# Reviewing nanobody replacements against a Gallaecimonas PilZ protein

The surface covered by this nanobody was mostly β-strand, with hydrophobic side chains set among arginines and histidines, and with loops and a helix at its margins. It belongs to the type IV pilus assembly protein PilZ from Gallaecimonas, possibly represented here by a single domain.

Target: MVERSRFIQFVGNTPVRLCKGERCWDFSLLDLSLQGAVIGGALPSELLIGDHATLSLRLPEGDAFILMHTQIRFLQEGRLGVECLSICPDSSGHLKRMAALYLGSTNWLYRDCFTLWEDQW

Starting nanobody: EVQLVESGGGQVETGGSLRLSCQASGSISSIILMAWFRQRPGKEREFVATIYAADNSTTYGSSVKGRFTISRDNAKSTVYLQMNSLKPEDTAVYYCYAAVPVYHSWGQGTQVTVSS

Predicted starting complex, target first:
């Protein structure tokens, strides 16, 4: 929990863009790992569970550009979870380096980031 | 599939300018964004600039903001990087990048050398 809170504080509110086909929408980053991301904002009706979409963002402090090809795993009011199908190798390297710097290891990045966000009733 | 070819690299003195070009071919209508990355000697490849196909919005790395400008042509097949006020620390191999659905494409790189 403490490590997750520190990581969320580090990456939270980072603008992210999700693109499906020729349409793109802007969201805020809520959580990020090598397994995927949880993003927040108004949910467009065109985004459905199972859709393929490309997630992109720039982490402001490290000039790290993160790019993932994803599949939508869940949609809840205000939240969208996307599962990583593939990540640009430069993106994974930058993310691992940042996790090592701020969290002391890269192990946090391999967690299932969806458990705390999915089905929070 | 998308193929990318960079050009315009070379040697220039500190304070000088260069313009890099990246020609995309193949399934270019599916491109979501194009970007420039660079690899400085002894360092990992790093982000320089990106331009989104949907709205032409741009983002820059902190070390180049205000000095470099990314743009693209009307056909959306060529992306440019105008590099002004060049410094020796800008010496790197510059790579063109394109994100398309499901995969990504890289060019072979073009060398930029800034002499002091």
């Amino acid at each position: 929990m403490v490590e997750r809170s520190r990581f969320i504080q580090f990456v939270g509110n980072t603008p992210v863009r999700l693109c499906k086909g020729e349409r793109c929408w802007d969201f805020s980053l809520l959580d990020l790992s090598l397994q995927g991301a949880v993003i927040g904002g108004a949910l467009p009706s065109e985004l459905l569970i199972g859709d393929h979409a490309t997630l992109s963002l720039r982490l402001p402090e490290g000039d790290a550009f993160i790019l993932m090809h994803t599949q939508i795993r869940f949609l809840q009011e205000g939240r969208l979870g996307v599962e990583c199908l593939s990540i640009c190798p430069d993106s994974s390297g930058h993310l691992k380096r940042m996790a090592a710097l701020y969290l002391g290891s890269t192990n946090w990045l391999y967690r299932d980031c969806f458990t705390l966000w999915e089905d929070q009733w | 599939e998308v193929q990318l070819v960079e050009s315009g690299g070379g040697q220039v003195e500190t304070g000088g300018s260069l313009r890099l070009s990246c020609q995309a071919s193949g399934s270019i209508s599916s491109i979501i964004l194009m970007a420039w990355f660079r690899q400085r000697p002894g360092k990992e490849r790093e982000f320089v600039a990106t331009i989104y196909a949907a709205d032409n919005s741009t983002t820059y790395g902190s070390s180049v903001k205000g000095r470099f400008t990314i743009s693209r042509d009307n056909a959306k097949s060529t992306v440019y990087l105008q590099m002004n006020s060049l410094k020796p620390e800008d010496t790197a191999v510059y790579y063109c990048y394109a994100a398309v659905p499901v995969y990504h494409s890289w060019g072979q790189g073009t060398q930029v050398t800034v002499s002091s």

All structures and effects came from computational prediction, and none was measured. Numbering runs sequentially along each chain, without an antibody scheme. Each candidate was built from, and compared with, the best design so far, called the reference. All replacements were in the binder.

## Ile32Pro + Leu33Asn + Tyr97Phe

In CDR1, Ile32 rested against target Cys19 and Thr54, while Leu33 grazed target Ser56, Phe65 and Leu67. Tyr97 in CDR3 also lay against that leucine. The combination was predicted to be severely harmful, leaving no reliable binding geometry. A polar asparagine may have suited the hydrophobic patch poorly, but the replacements could not be separated.

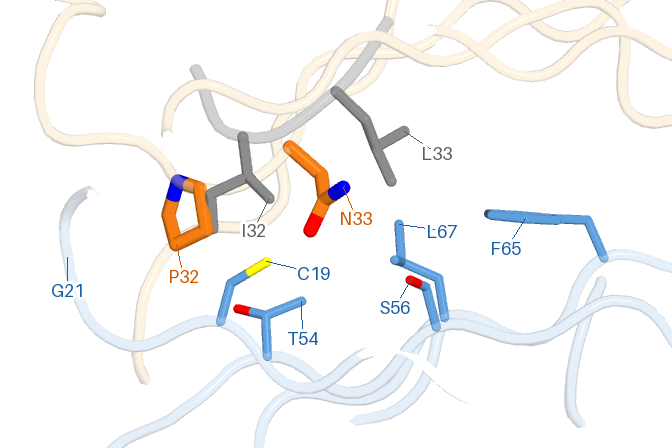
Ile32Pro and Leu33Asn near target Cys19, Thr54, Phe65 and Leu67, with old side chains gray, new ones orange and target residues blue. Here and below, any dashes link polar atoms that lie close in one sampled model; only those that persist from model to model count as bonds in the text.

## Ser29Asp + Tyr52Gly + Thr59Glu

Ser29 in CDR1 only brushed target Glu22. In CDR2, Tyr52 lay against target Arg17 and hydrogen-bonded to target Ser56, and Thr59 contacted target Arg58. This candidate was computed to be strongly unfavorable and could not be placed with confidence. Losing the tyrosine ring was a plausible cause, as was putting an acid near the target's glutamate.

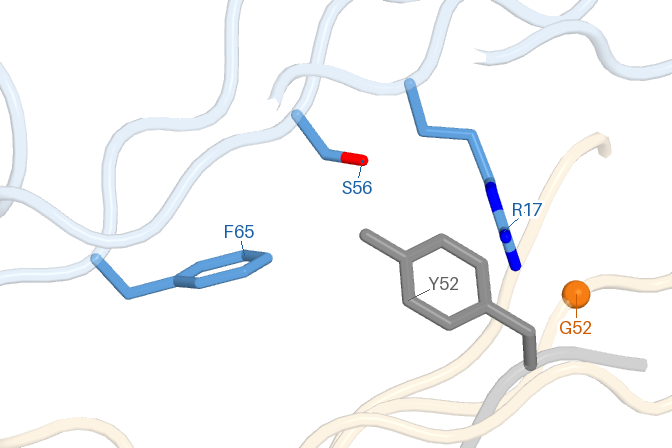
Tyr52Gly with target Arg17, Ser56 and Phe65.

## Tyr103Gly

Tyr103 in CDR3 hydrogen-bonded to target His69 through its backbone. Removing the side chain was predicted to be harmless, with no real gain, so the reference stayed. Glycine kept the bond, and binder Tyr52 picked up a contact with target Cys19. The ring appeared dispensable, probably because the main chain made the interaction.

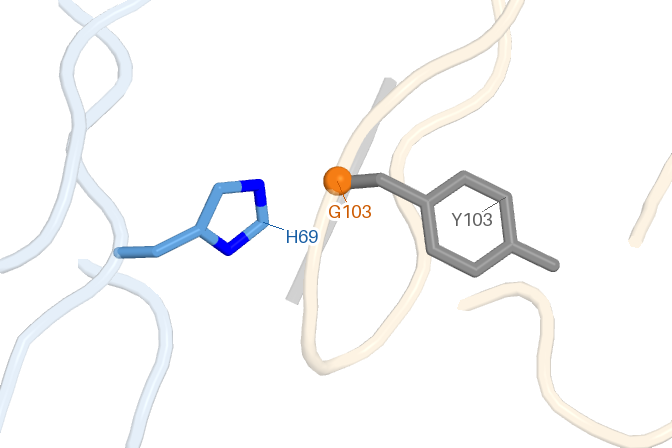
Tyr103Gly beside target His69.

## Asp55Gln + Tyr97Gly + Val102Thr

Asp55 in CDR2 formed a salt bridge with target Arg17. In CDR3, Tyr97 covered target Leu67, and Val102 lay at the fringe of target His69 and Ser86. Together the replacements were predicted to be very harmful, and no dependable complex emerged. Removing either the charge pair or the aromatic packing could have been responsible.

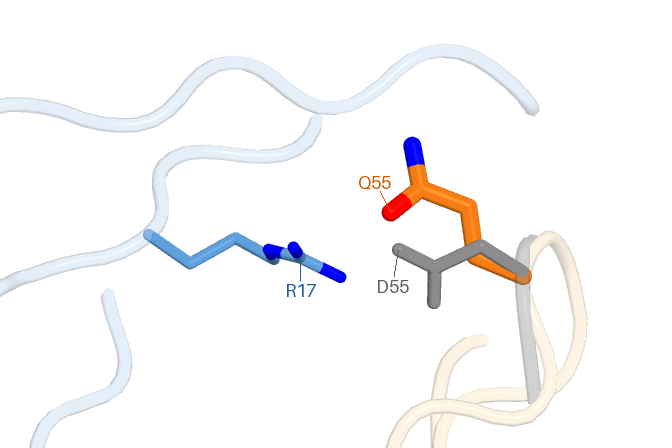
Asp55Gln, overlaid on the reference pose, with target Arg17.

## Val102Glu

Here only Val102 changed, at its marginal contact with target His69 and Ser86. Glutamate was computed to be unfavorable, and the binder's placement became uncertain. The old contacts did not explain this, though a negative charge may have been unwelcome at this spot.

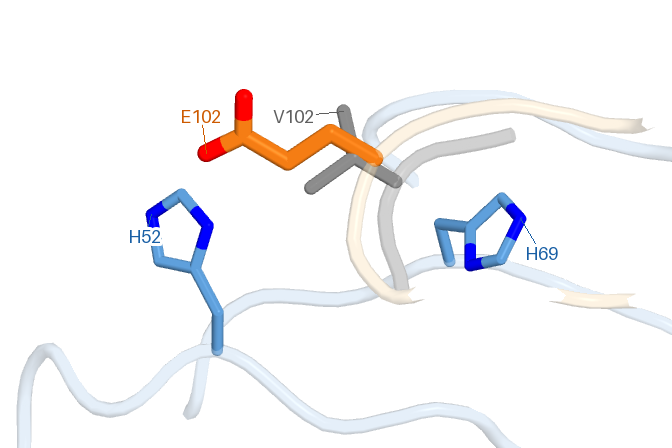
Val102Glu near target His52 and His69.

## Leu33Val

Leu33 made only glancing contact with target Ser56, Phe65 and Leu67. Shortening it to valine was predicted to be highly harmful, with no trustworthy pose remaining. Such light contacts hardly accounted for so large a loss. Leucine's length and shape may have supported CDR1 or filled space above the hydrophobic patch.

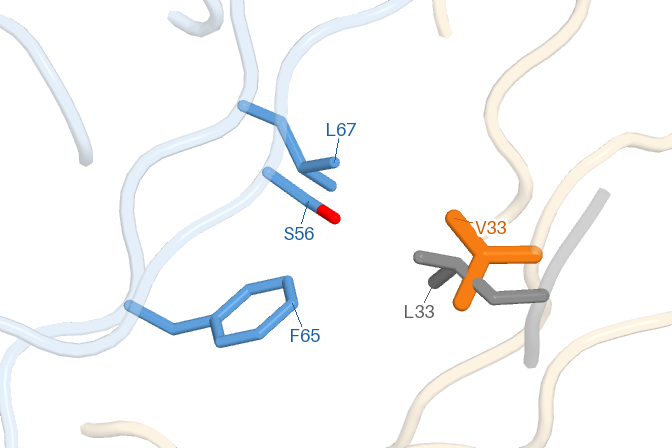
Leu33Val facing target Ser56, Phe65 and Leu67.

## Thr59Asp

Thr59 offered a neutral side chain to target Arg58. Aspartate was computed to be favorable, and this candidate became the reference. Asp59 kept the packing and added a salt bridge to the arginine, although binder Arg45 lost a backbone hydrogen bond to target His94. The likely benefit was a complementary charge on a side chain of similar size.

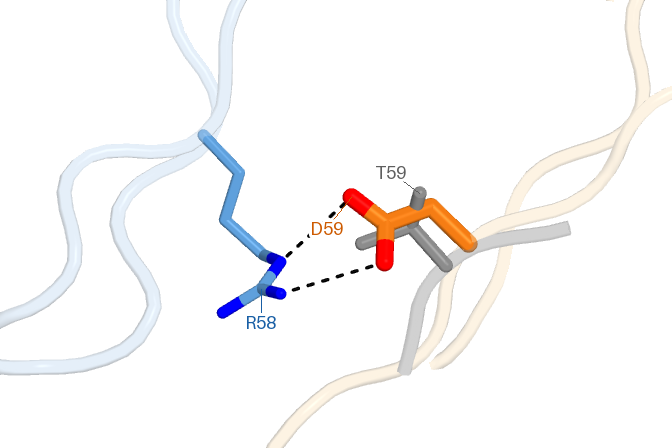
Thr59Asp beside target Arg58.

## Ile32Asn + Pro101Asp + Val102Arg

Ile32 leaned on target Cys19 and Thr54. In CDR3, Pro101 and Val102 skimmed target His69, with the valine also near target Ser86. The set was predicted to be helpful and was carried forward as the reference.

Asn32 retained the packing and hydrogen-bonded to target Thr54 and the backbone of target Gly21. Asp101 bonded to that same backbone and lay against target Lys20, while Arg102 packed against and hydrogen-bonded to target His52. Both CDR3 residues also made backbone bonds to target His69. The new polar network seemingly outweighed losses elsewhere, including binder Ala99's contact with target Leu67, but no single replacement could be credited.

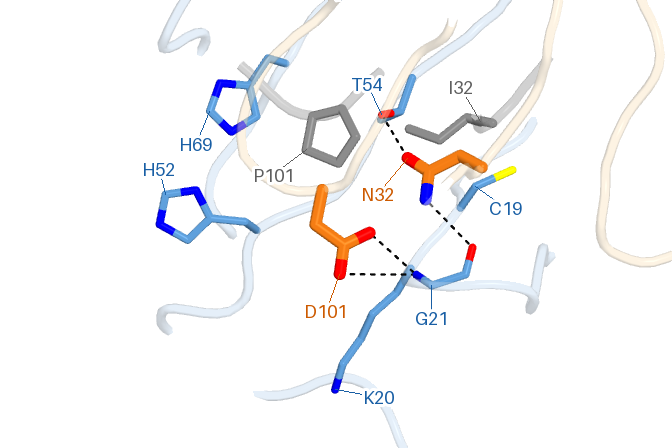
Ile32Asn and Pro101Asp among target Cys19, Lys20, Gly21, His52, Thr54 and His69.

## Ser29Asn + Asn32Tyr + Tyr52Leu

Ser29 sat lightly against target Glu22, and Asn32 bonded to target Gly21 and Thr54. Tyr52 contacted target Arg17 and Cys19 and bonded to target Ser56. The result was computed to be sharply unfavorable, without a credible pose. A bulky ring may have crowded position 32, while leucine at 52 could not supply tyrosine's hydroxyl.

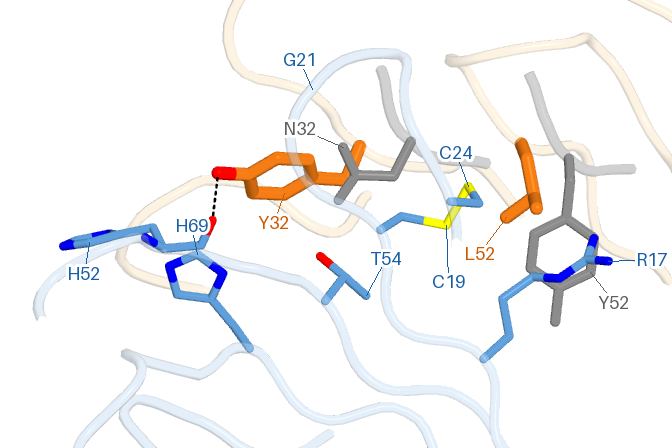
Asn32Tyr and Tyr52Leu with target Arg17, Cys19, Gly21 and Thr54.

## Val100Tyr + Tyr103Ser

Val100 in CDR3 made a backbone hydrogen bond to target Thr54, and Tyr103 now had little contact with target His69. This pair was predicted to be harmful. Both new residues bonded to target His69 through their backbones, but binder Asp101 and Arg102 lost their own bonds to it. Since position 103 had earlier tolerated glycine, the larger residue at 100 was the likelier cause of this apparent loop shift.

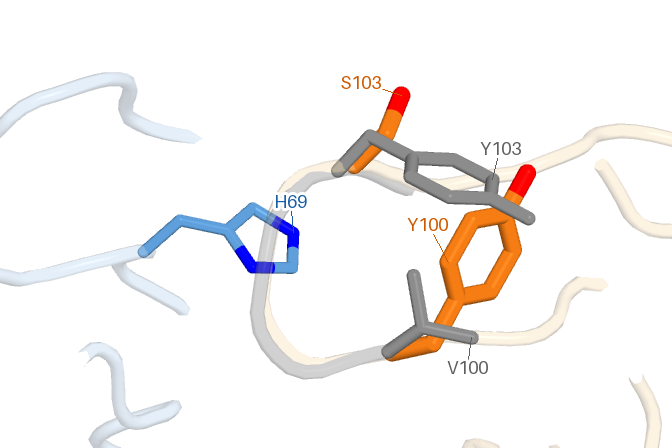
Val100Tyr and Tyr103Ser beside target His69.

## Asp59Glu + Tyr103Phe

Asp59 both packed against target Arg58 and formed a salt bridge with it, while Tyr103 grazed target His69. Although conservative, the replacements were computed to be unfavorable. Glu59 kept the bridge without the packing, Phe103 made a backbone bond to target His69, and binder Phe37 came off target Leu67. The longer acid may have fitted less snugly, though the phenylalanine could also have contributed.

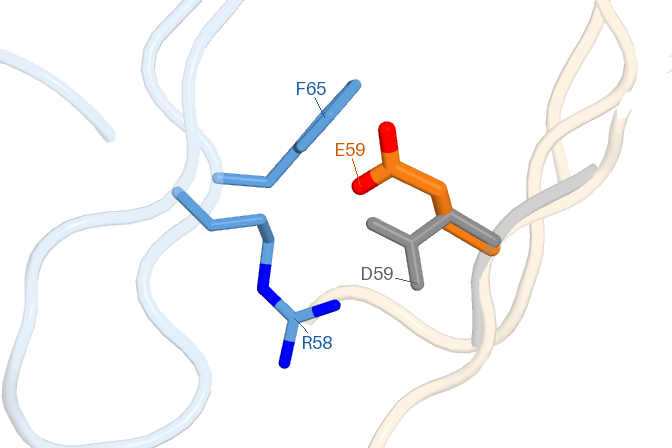
Asp59Glu near target Arg58 and Phe65.

## Ile31Arg + Tyr97Ala

Ile31 in CDR1 lay at the edge of target Gly21 and Glu22, and Tyr97 rested on target Leu67. A strongly harmful effect was predicted, and the complex had no well-defined arrangement. Alanine may have left the leucine uncovered, or arginine may have been repelled by target Lys20 and Arg23.

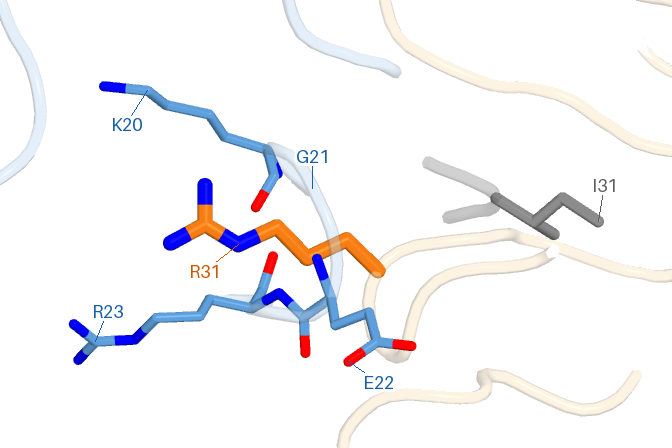
Ile31Arg, overlaid on the reference pose, near target Lys20, Gly21, Glu22 and Arg23.

## Asn32Pro + Ala99Leu + Asp101Asn

Asn32 and Asp101 both bonded to the backbone of target Gly21. Asn32 also bonded to target Thr54, which Ala99 in CDR3 touched, and Asp101 contacted target Lys20 and His69. The combination was predicted to be harmless but no better, and it was not kept.

Pro32 only packed against target Thr54, Asn101 kept just the backbone bond to target His69, and binder Arg102 left target His52. Meanwhile Leu99 reached target Met68 and His69, and binder Leu33 settled onto target Phe65 and Leu67. Added packing plausibly offset the lost polar contacts. Proline at 32 was thus tolerable here, making it a less likely culprit in the first candidate.

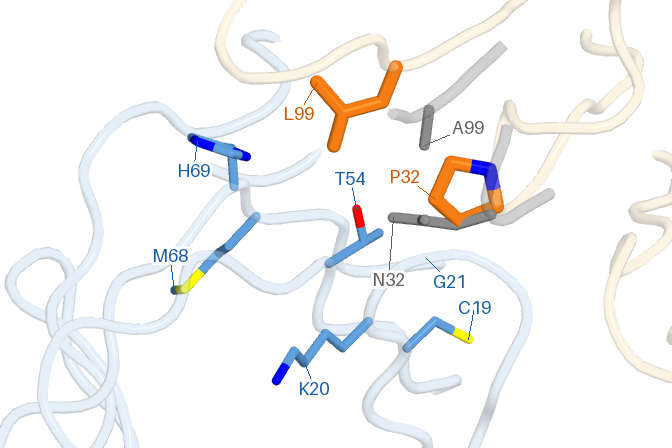
Asn32Pro and Ala99Leu with target Gly21, Thr54, Met68 and His69.

## Ser29Gly + His104Ser

Ser29 in CDR1 and His104 in CDR3 were both peripheral, just reaching target Glu22 and Ser86, respectively. The pair was computed to be favorable and became the reference. Gly29 stayed peripheral, whereas Ser104 bonded to target His69 through both backbone and side chain. Binder Leu33 and Ala99 closed onto target Leu67 as binder Phe37 left it, and a backbone bond to target His69 shifted from binder Arg102 to Val100. The small serine probably let CDR3 seat better, although a contribution from glycine could not be excluded.

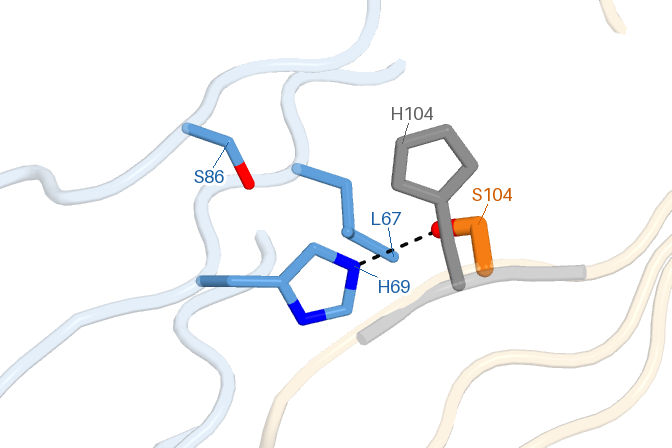
His104Ser near target Leu67, His69 and Ser86.

## Asp55Asn + Ala99Glu + Asp101Pro

Asp55 paired with target Arg17, and Ala99 touched target Leu67. Asp101 contacted target Lys20 and His52 and bonded to target Gly21 and His69. This candidate was predicted to be severely harmful, and its pose was unreliable. It removed a salt bridge, put a charge beside a leucine and eliminated a backbone NH, any of which might have mattered.

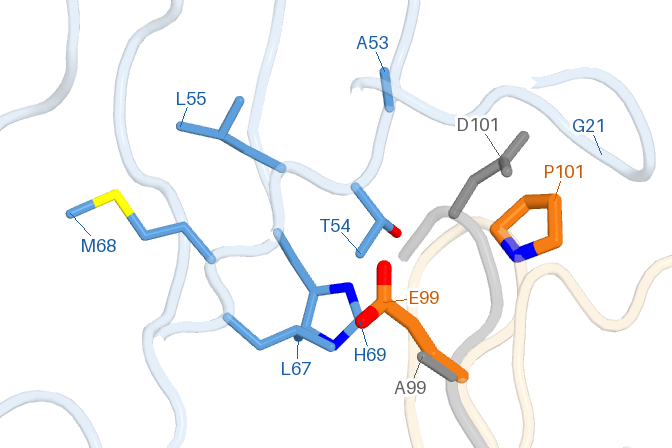
Asp101Pro and Ala99Glu, overlaid on the reference pose, near target Gly21, Thr54, Leu67 and His69.

## Asn32Thr + Arg102Lys + Tyr103Phe

Asn32 touched target Cys19 and bonded to target Gly21 and Thr54. Arg102 packed against and bonded to target His52, and Tyr103 made a backbone bond to target His69. The three replacements were computed to be unfavorable. Phe103 preserved its bond, but Thr32 and Lys102 offered only packing, and binder Asp101 withdrew from target Lys20 and His52. Similar polarity or charge apparently did not reproduce the hydrogen-bond geometry.

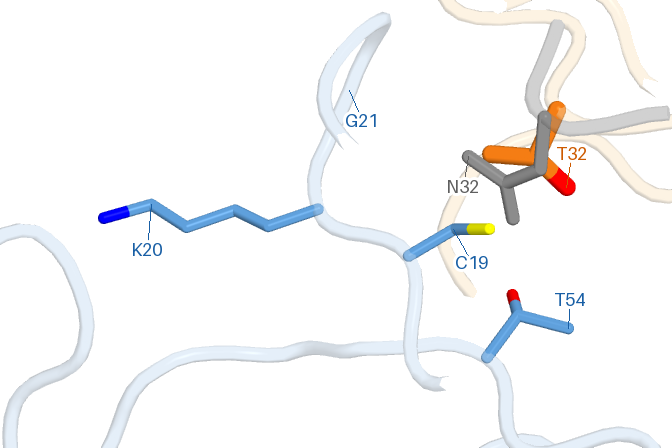
Asn32Thr with target Cys19, Lys20, Gly21 and Thr54.

## Arg102Pro

Arg102 lay against target His52 and hydrogen-bonded to it. Proline in its place was predicted to be harmful. It still touched the histidine but made no bond. Binder Val100 lost its backbone bonds to target Thr54 and His69, and binder Ala99 left target Leu67, while binder Asn32 and Asp101 gained contacts with target Thr54. The cost probably reflected both the missing arginine and a distorted CDR3.

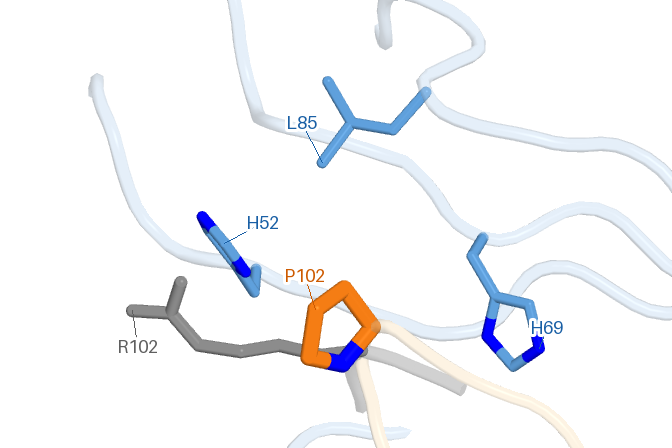
Arg102Pro near target His52, His69 and Leu85.

## The resulting design and the target's preferences

The best design carried Ser29Gly + Ile32Asn + Thr59Asp + Pro101Asp + Val102Arg + His104Ser. Its interface was confidently modelled and computed to be far more favorable than the starting one.

Final nanobody: EVQLVESGGGQVETGGSLRLSCQASGSIGSINLMAWFRQRPGKEREFVATIYAADNSTDYGSSVKGRFTISRDNAKSTVYLQMNSLKPEDTAVYYCYAAVDRYSSWGQGTQVTVSS

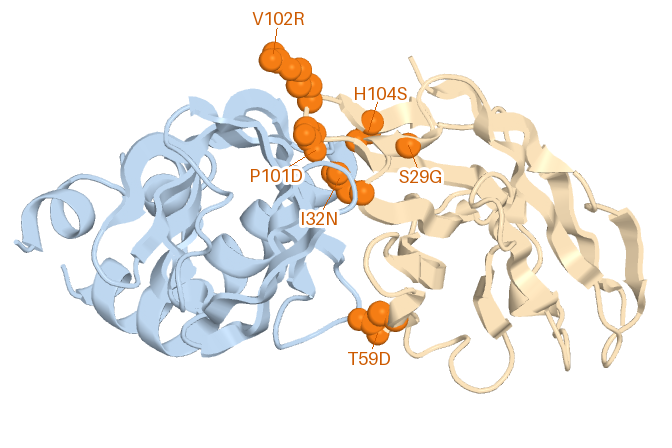
The whole final complex, with the target pale blue, the binder pale orange and side chains that differ from the start as orange spheres.

The predictions favored acids opposite the target's strand arginines: binder Asp55 for Arg17, and the short binder Asp59 for Arg58. They favored hydrophobic cover over target Phe65 and Leu67, supplied by binder Leu33, Phe47, Tyr97 and Ala99, along with binder Tyr52 beside target Arg17 and Ser56. Unchanged framework residues added salt bridges, from binder Glu44 to target Arg97 and from binder Arg45 to target Asp90.

Around target Gly21, His52 and Thr54, the preferred binder residues were the hydrogen-bonding Asn32, Asp101 and Arg102, though a more hydrophobic alternative did about as well. Target His69 was best met by the CDR3 backbone and a small polar residue, Ser104, while the ring at binder position 103 appeared optional.

The clearest replacements to avoid, each predicted to be harmful alone, were valine at binder position 33 and glutamate or proline at 102. Every candidate that altered binder Tyr52, Asp55 or Tyr97 was also computed to be strongly unfavorable, but always alongside other replacements, so the case for keeping each of them remained an inference.